Scientist: A tryptophan on a strand stands out at this site on the SET domain of ASHH1, a histone-lysine N-methyltransferase from Arabidopsis thaliana.

The target sequence is QKCEYAKTKLIKCEGRGWGLVALEEIKAGQFIMEYCGEVISWKEAKKRAQTYETHGVKDAYIISLNASEAIDATKKGSLARFINHSCRPNCETRKWNVLGEVRVGIFAKESISPRTELAYDYN

The starting minibinder, 69 residues long, is GAEALNKRIERYLDEFEAAQNAGDTKRMKRVVKNLRRAIRRAKKGLSKEDHTQARRVLHYLYGQWLDAQ

Predicted starting complex, target first:
Amino acid sequence: QKCEYAKTKLIKCEGRGWGLVALEEIKAGQFIMEYCGEVISWKEAKKRAQTYETHGVKDAYIISLNASEAIDATKKGSLARFINHSCRPNCETRKWNVLGEVRVGIFAKESISPRTELAYDYN
Amino acid sequence: GAEALNKRIERYLDEFEAAQNAGDTKRMKRVVKNLRRAIRRAKKGLSKEDHTQARRVLHYLYGQWLDAQ
């Protein structure tokens, strides 16, 4: 399934690194963007991290998705990797299957005004 | 310092986006090279966290360039 991404911009957030802000109104429930990368177990993620380090892969990028899963975005990714954590998030992740592959999308939990930082609960 | 580097990253992000929209993969590569150089030159004045955050942006742009060629 392919949807048009919501307009966002990467910004430097003082004291918190880089974050992602909306550039347009985003409605509650709206698809924002795909979190590109391969969804894998934490067991597989630990294995890959060790392999990447052993083979000198400098651009390895494995990111926490939830308590049991990670995303290996080493070869591909979207701006979703820059969406910061919040205990009071305005976004959420959802998984779906496309041709036998698990994909992750970022969706709005509530209406989001332009210039508002996107955040989801990493836990 | 980190402030100067972050302002340069913002400009590189804009330049990269323009190149990407134009399908100009050579210009995309040039932005990646320039960003890597800027991070390297600024490293002595960066905290570990600031350096890590800058490299996150570099990795993203590098991946986008690879995907486009």

How do they meet?

Colleague: Every structure and outcome here is computed, and none is an experimental measurement. Binder helices 1 and 3 surround that tryptophan, target W18. Helix 3 also reaches target Y61 and the stretch from K76 to F82. Each variant is compared with its parent, the best design so far.

Scientist: In helix 1, binder N6 touches target K12 and W18, and E10 lies against W18. What does N6->M/E10->D do?

Colleague: It is predicted to be deleterious, and no reliable pose emerges. Lengthening one side chain while shortening the other may spoil the fit around target W18.

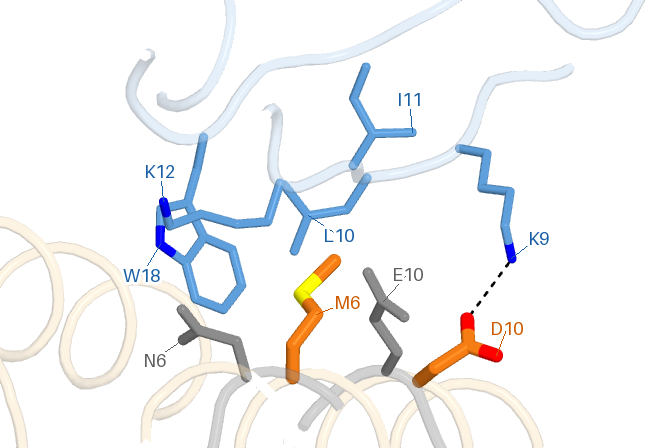
N6->M/E10->D near target K12 and W18, with old side chains gray, new ones orange and target residues blue. Each close-up shows one of several predicted models, with close polar atoms joined by dashes; the text follows the consensus of the predictions, so the two can differ.

Scientist: And L13->W/Q53->E/H59->N? Binder L13 touches target L10 and W18. In helix 3, Q53 meets target G17 and hydrogen-bonds to the W18 backbone, while H59 contacts target D59, Y61 and R81.

Colleague: This variant is predicted to be beneficial and becomes the parent. Binder W13 spans target L10, L79 and F82, E53 keeps only G17, and N59 has no lasting contact. The larger ring may cover enough hydrophobic surface to outweigh the lost hydrogen bonds, though no mutation is isolated.

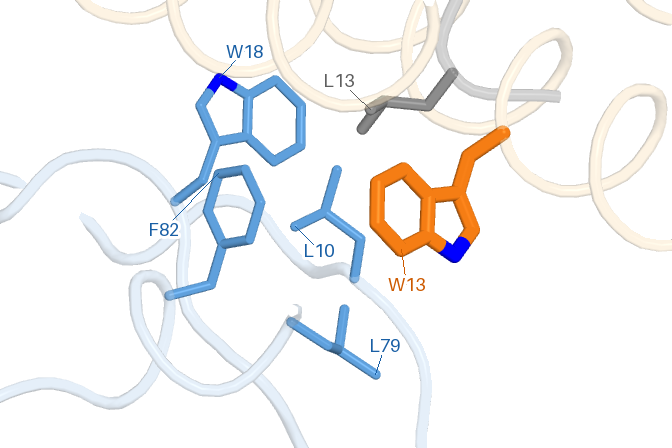
L13->W with target L10, W18, L79 and F82.

Scientist: Binder N6 and I9 both touch target W18, and Y60, in helix 3, rests on target S78, L79 and F82. How does N6->V/I9->L/Y60->V fare?

Colleague: The combination is predicted to be strongly deleterious, with no dependable placement. Valine probably cannot cover the surface that tyrosine does, and it is less comfortable in helices.

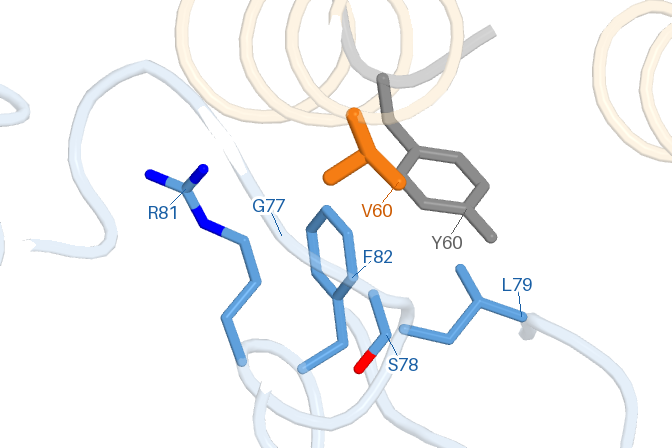
Y60->V with target S78, L79 and F82.

Scientist: What about N6->F/E53->Q, changing the binder's contacts with target K12 and W18, and with G17, respectively?

Colleague: That pair is predicted to be strongly deleterious and leaves the pose uncertain. Glutamine fits position 53 in the starting design, so crowding by phenylalanine seems the likelier cause.

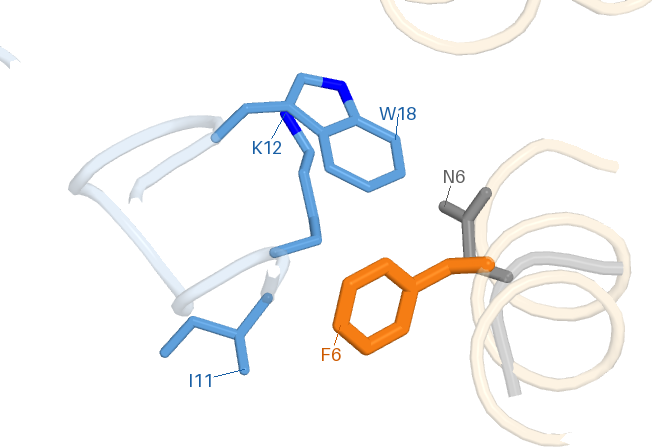
N6->F beside target I11, K12 and W18.

Scientist: Take N6->A/W13->I/Q64->L. Binder N6 adjoins target W18, W13 covers target L10, L79 and F82, and Q64 just grazes target G77.

Colleague: Together they are predicted to be strongly deleterious. There is no trustworthy pose to inspect, but smaller side chains at 6 and 13 could leave helix 1 poorly supported.

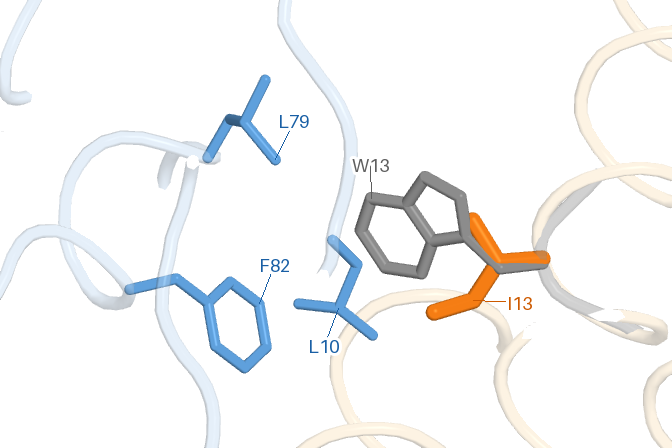
W13->I overlaid on the parent's pose, with target L10, L79 and F82.

Scientist: What happens with E10->I/W13->I/D50->E? Binder E10 touches target W18, W13 sits on that hydrophobic patch, and D50, in helix 3, brushes target K12.

Colleague: The variant is predicted to be deleterious. Binder I10 retains target W18, but I13 reaches only target L10. E50 makes no stable contact, and binder V57 loses target L10. Isoleucine at 13 appears too short to bridge the patch.

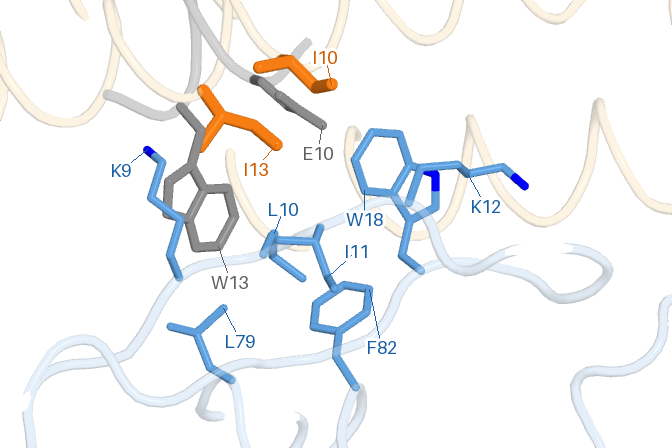
E10->I/W13->I with target L10, W18, L79 and F82.

Scientist: Consider W13->L/K33->R/E49->F. Unlike W13 on its patch, binder K33 in helix 2 and E49 in helix 3 have no regular target partner.

Colleague: This set is predicted to be deleterious. Binder L13 touches target L10 and W18, while R33 and F49 stay unengaged. Binder N6 also loses target W18, and R56 its hydrogen bond to target Y61. Giving up the ring's reach to target L79 and F82 plausibly contributes.

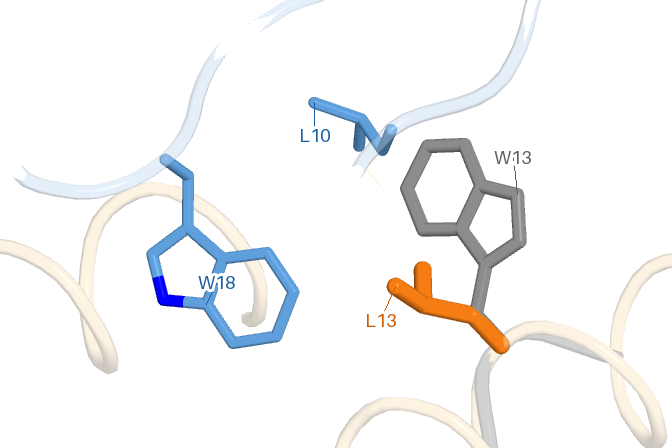
W13->L near target L10 and W18, with the parent overlaid on the new pose.

Scientist: And E53->L/Y60->F/D67->Y, all in helix 3? Binder E53 meets target G17, Y60 covers target S78, L79 and F82, and D67 forms a salt bridge with target K76.

Colleague: It is predicted to be deleterious, and the binder sits differently. L53 meets target K58, F60 lies among target W42, I62, S64 and their neighbors, and Y67 reaches target S64 through A67 and K95. Removing polar groups may favor a competing placement.

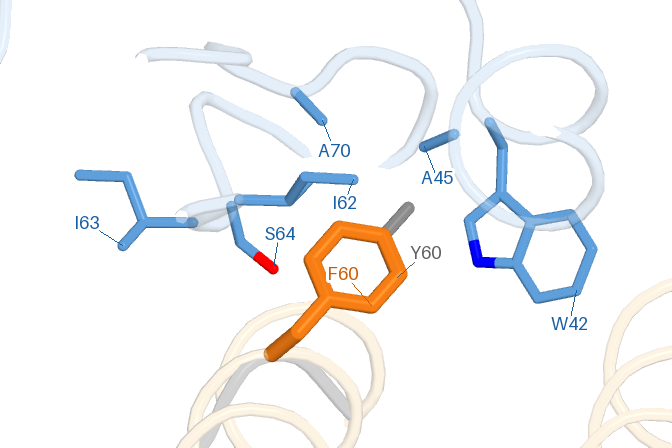
Y60->F near target W42, I62 and S64, with the parent overlaid on the new pose.

Scientist: In helix 3, binder R56 pairs with target D59 and hydrogen-bonds to Y61 and the R81 backbone. Binder V57 touches target W18 and shares target L10 and F82 with W13. What of W13->I/R56->Y/V57->F?

Colleague: These mutations are predicted to be strongly deleterious, and the pose is unresolved. Tyrosine probably cannot reproduce arginine's polar network, while phenylalanine may overfill valine's space.

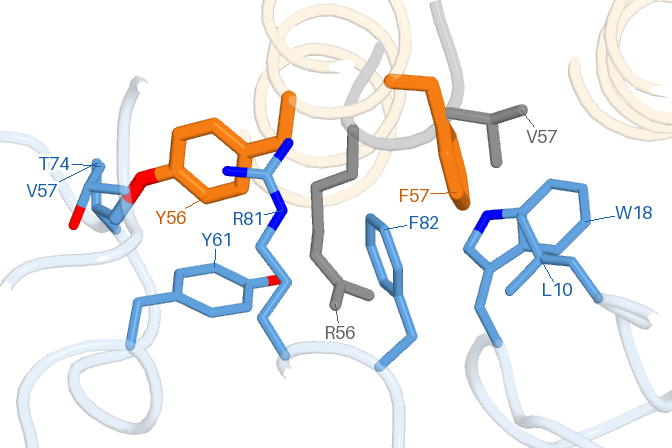
R56->Y/V57->F with target W18, Y61, R81 and F82.

Scientist: How about K33->R/E49->F/L66->Q? None of those binder residues consistently touches the target.

Colleague: The trio is predicted to be beneficial, and all three carry forward. Binder F49 now lies against target G17, and E53 gains a hydrogen bond to the target W18 backbone. R33 and Q66 remain unengaged. The ring may steady this end of helix 3, although it makes no such contact in the variant containing W13->L, so context seems to matter.

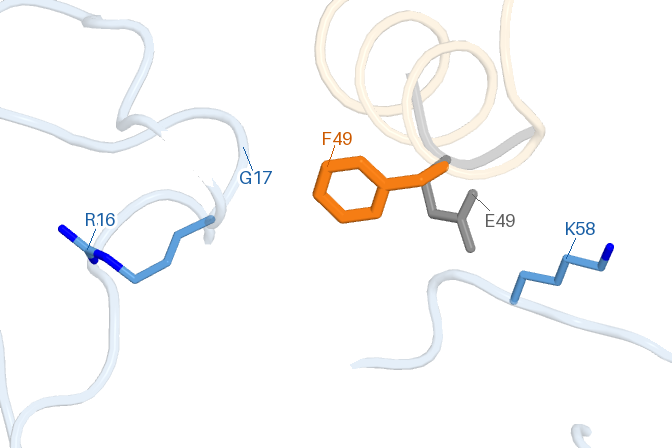
E49->F with target R16, G17 and K58.

Scientist: Binder N6 touches target K12 and W18, and V57 touches target L10, W18 and F82. What does N6->I/V57->I do?

Colleague: It is predicted to be strongly deleterious. Both isoleucines keep the same partners, though binder D14 loses a salt bridge to target K9. The contacts do not readily explain so large an effect.

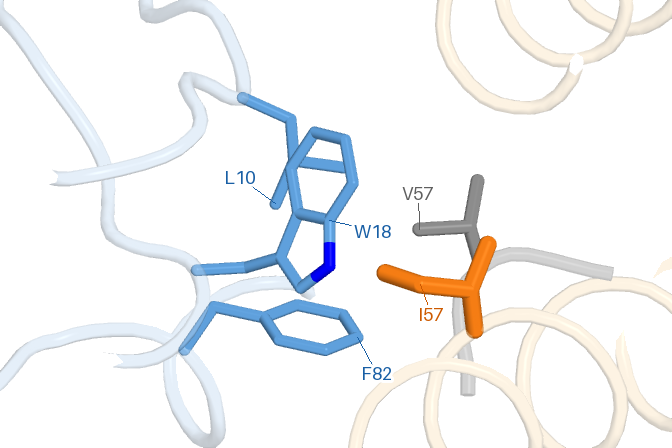
V57->I among target L10, W18 and F82.

Scientist: And I9->A/R56->M/N59->V? Binder I9 leans on target W18, R56 bonds to target Y61 and R81, and N59 skims target D59.

Colleague: This combination is predicted to be strongly deleterious, with no convincing pose. Methionine lacks arginine's side-chain hydrogen-bond donors, and alanine offers target W18 less surface. Either could matter.

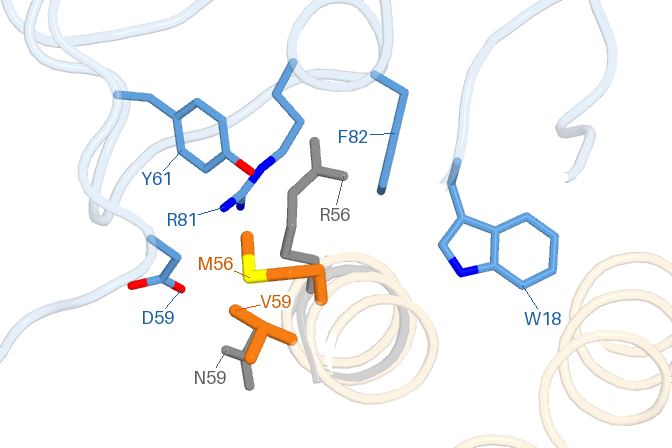
R56->M/N59->V overlaid on the parent's pose, with target D59, Y61 and R81.

Scientist: Binder R56 and Y60 both touch target F82, with R56 also on Y61 and Y60 on S78 and L79. What follows from R56->I/Y60->G?

Colleague: The pair is predicted to be strongly deleterious, and the binder cannot be placed reliably. It likely sacrifices both hydrogen bonds and aromatic packing, and glycine may loosen the helix.

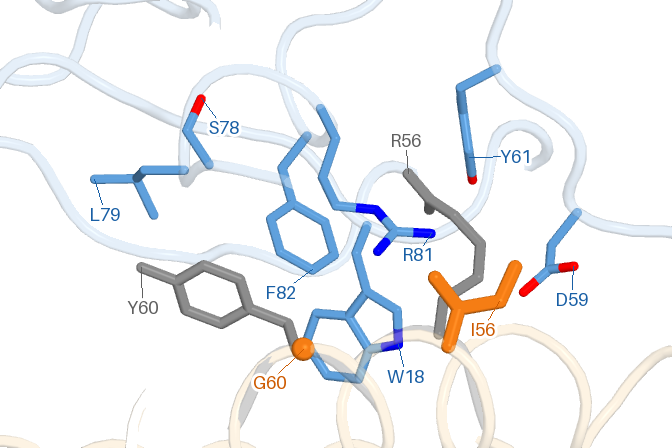
R56->I/Y60->G overlaid on the parent's pose, with target Y61, L79 and F82.

Scientist: Then R56->G/V57->F, where binder R56 holds target Y61 and R81, and V57 nestles against target L10, W18 and F82?

Colleague: That too is predicted to be strongly deleterious, without a settled pose. Extra bulk next door seems unable to replace arginine's directional bonds and may itself clash.

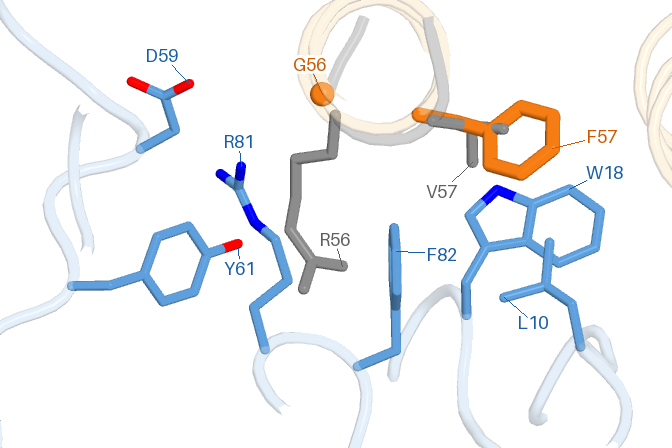
R56->G/V57->F overlaid on the parent's pose, with target W18, Y61 and F82.

Scientist: What about D14->V/R56->Q/Y60->T? Binder D14, in helix 1, pairs with target K9, while R56 and Y60 cover target Y61, L79 and their surroundings.

Colleague: The result is predicted to be strongly deleterious, and no clear arrangement appears. Glutamine and threonine are polar but may lack the reach, and valine cannot form the salt bridge.

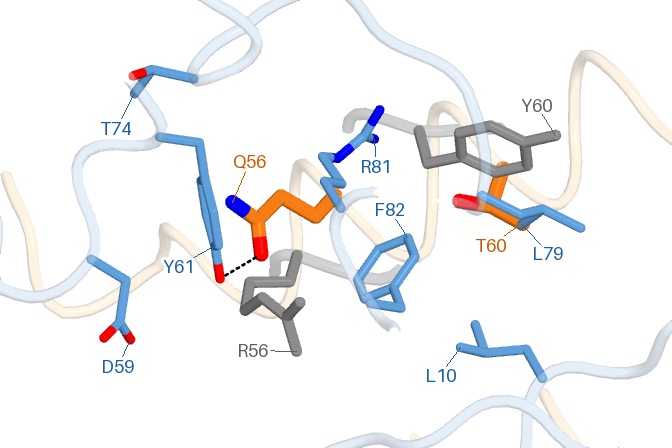
R56->Q/Y60->T with target Y61, L79, R81 and F82.

Scientist: Binder E10 lies against target W18, while Y62, in helix 3, has no persistent contact. How does E10->L/Y62->R do?

Colleague: It is predicted to be beneficial, and both mutations are kept. Binder L10 touches target L10 and W18, while R62 stays unengaged. Binder E53 adds packing and a backbone hydrogen bond with target W18, Y60 gains target G77, and V57 loses target L10. Leucine may suit this nonpolar surface, reaching a residue that isoleucine missed, but R62 could contribute too.

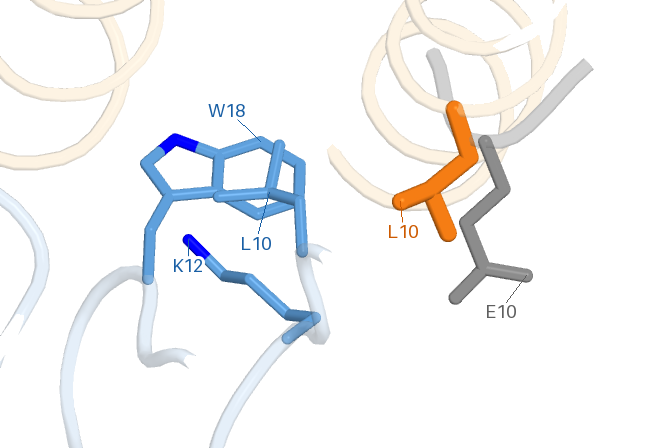
E10->L with target L10, K12 and W18.

Scientist: Which design is best overall?

Colleague: That last variant. It carries E10->L/L13->W/K33->R/E49->F/Q53->E/H59->N/Y62->R/L66->Q, a set predicted to be strongly beneficial relative to the start.

Its sequence is GAEALNKRILRYWDEFEAAQNAGDTKRMKRVVRNLRRAIRRAKKGLSKFDHTEARRVLNYLRGQWQDAQ

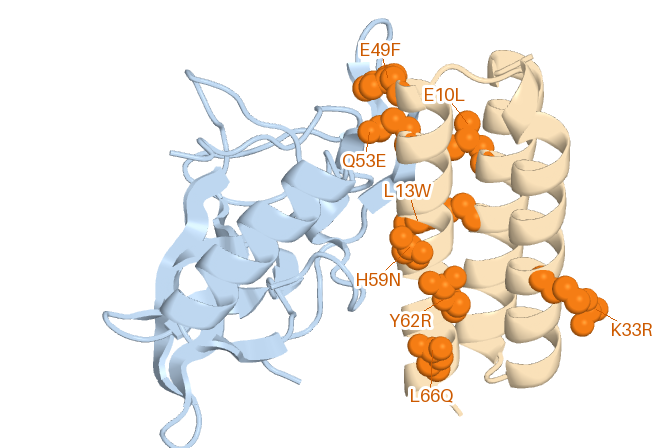
The whole complex, with the target pale blue, the binder pale orange and side chains differing from the start as orange spheres.

Scientist: So what does this target want from a binder?

Colleague: The predictions favor surrounding target W18 with a compact polar N6, aliphatic I9 and L10, and a small hydrophobic V57, while binder E53 hydrogen-bonds to its backbone. They favor large aromatics at binder 13 and 60 over target L79 and F82, and perhaps a ring at 49 against target G17. At binder 56 they favor arginine, whose length and donors reach target Y61 and the R81 backbone, with binder Q64 adding a bond to the target G77 backbone.

They argue against shrinking binder W13, enlarging V57, or replacing N6, R56 or Y60. Because every variant combines mutations, these preferences for individual positions remain inferences.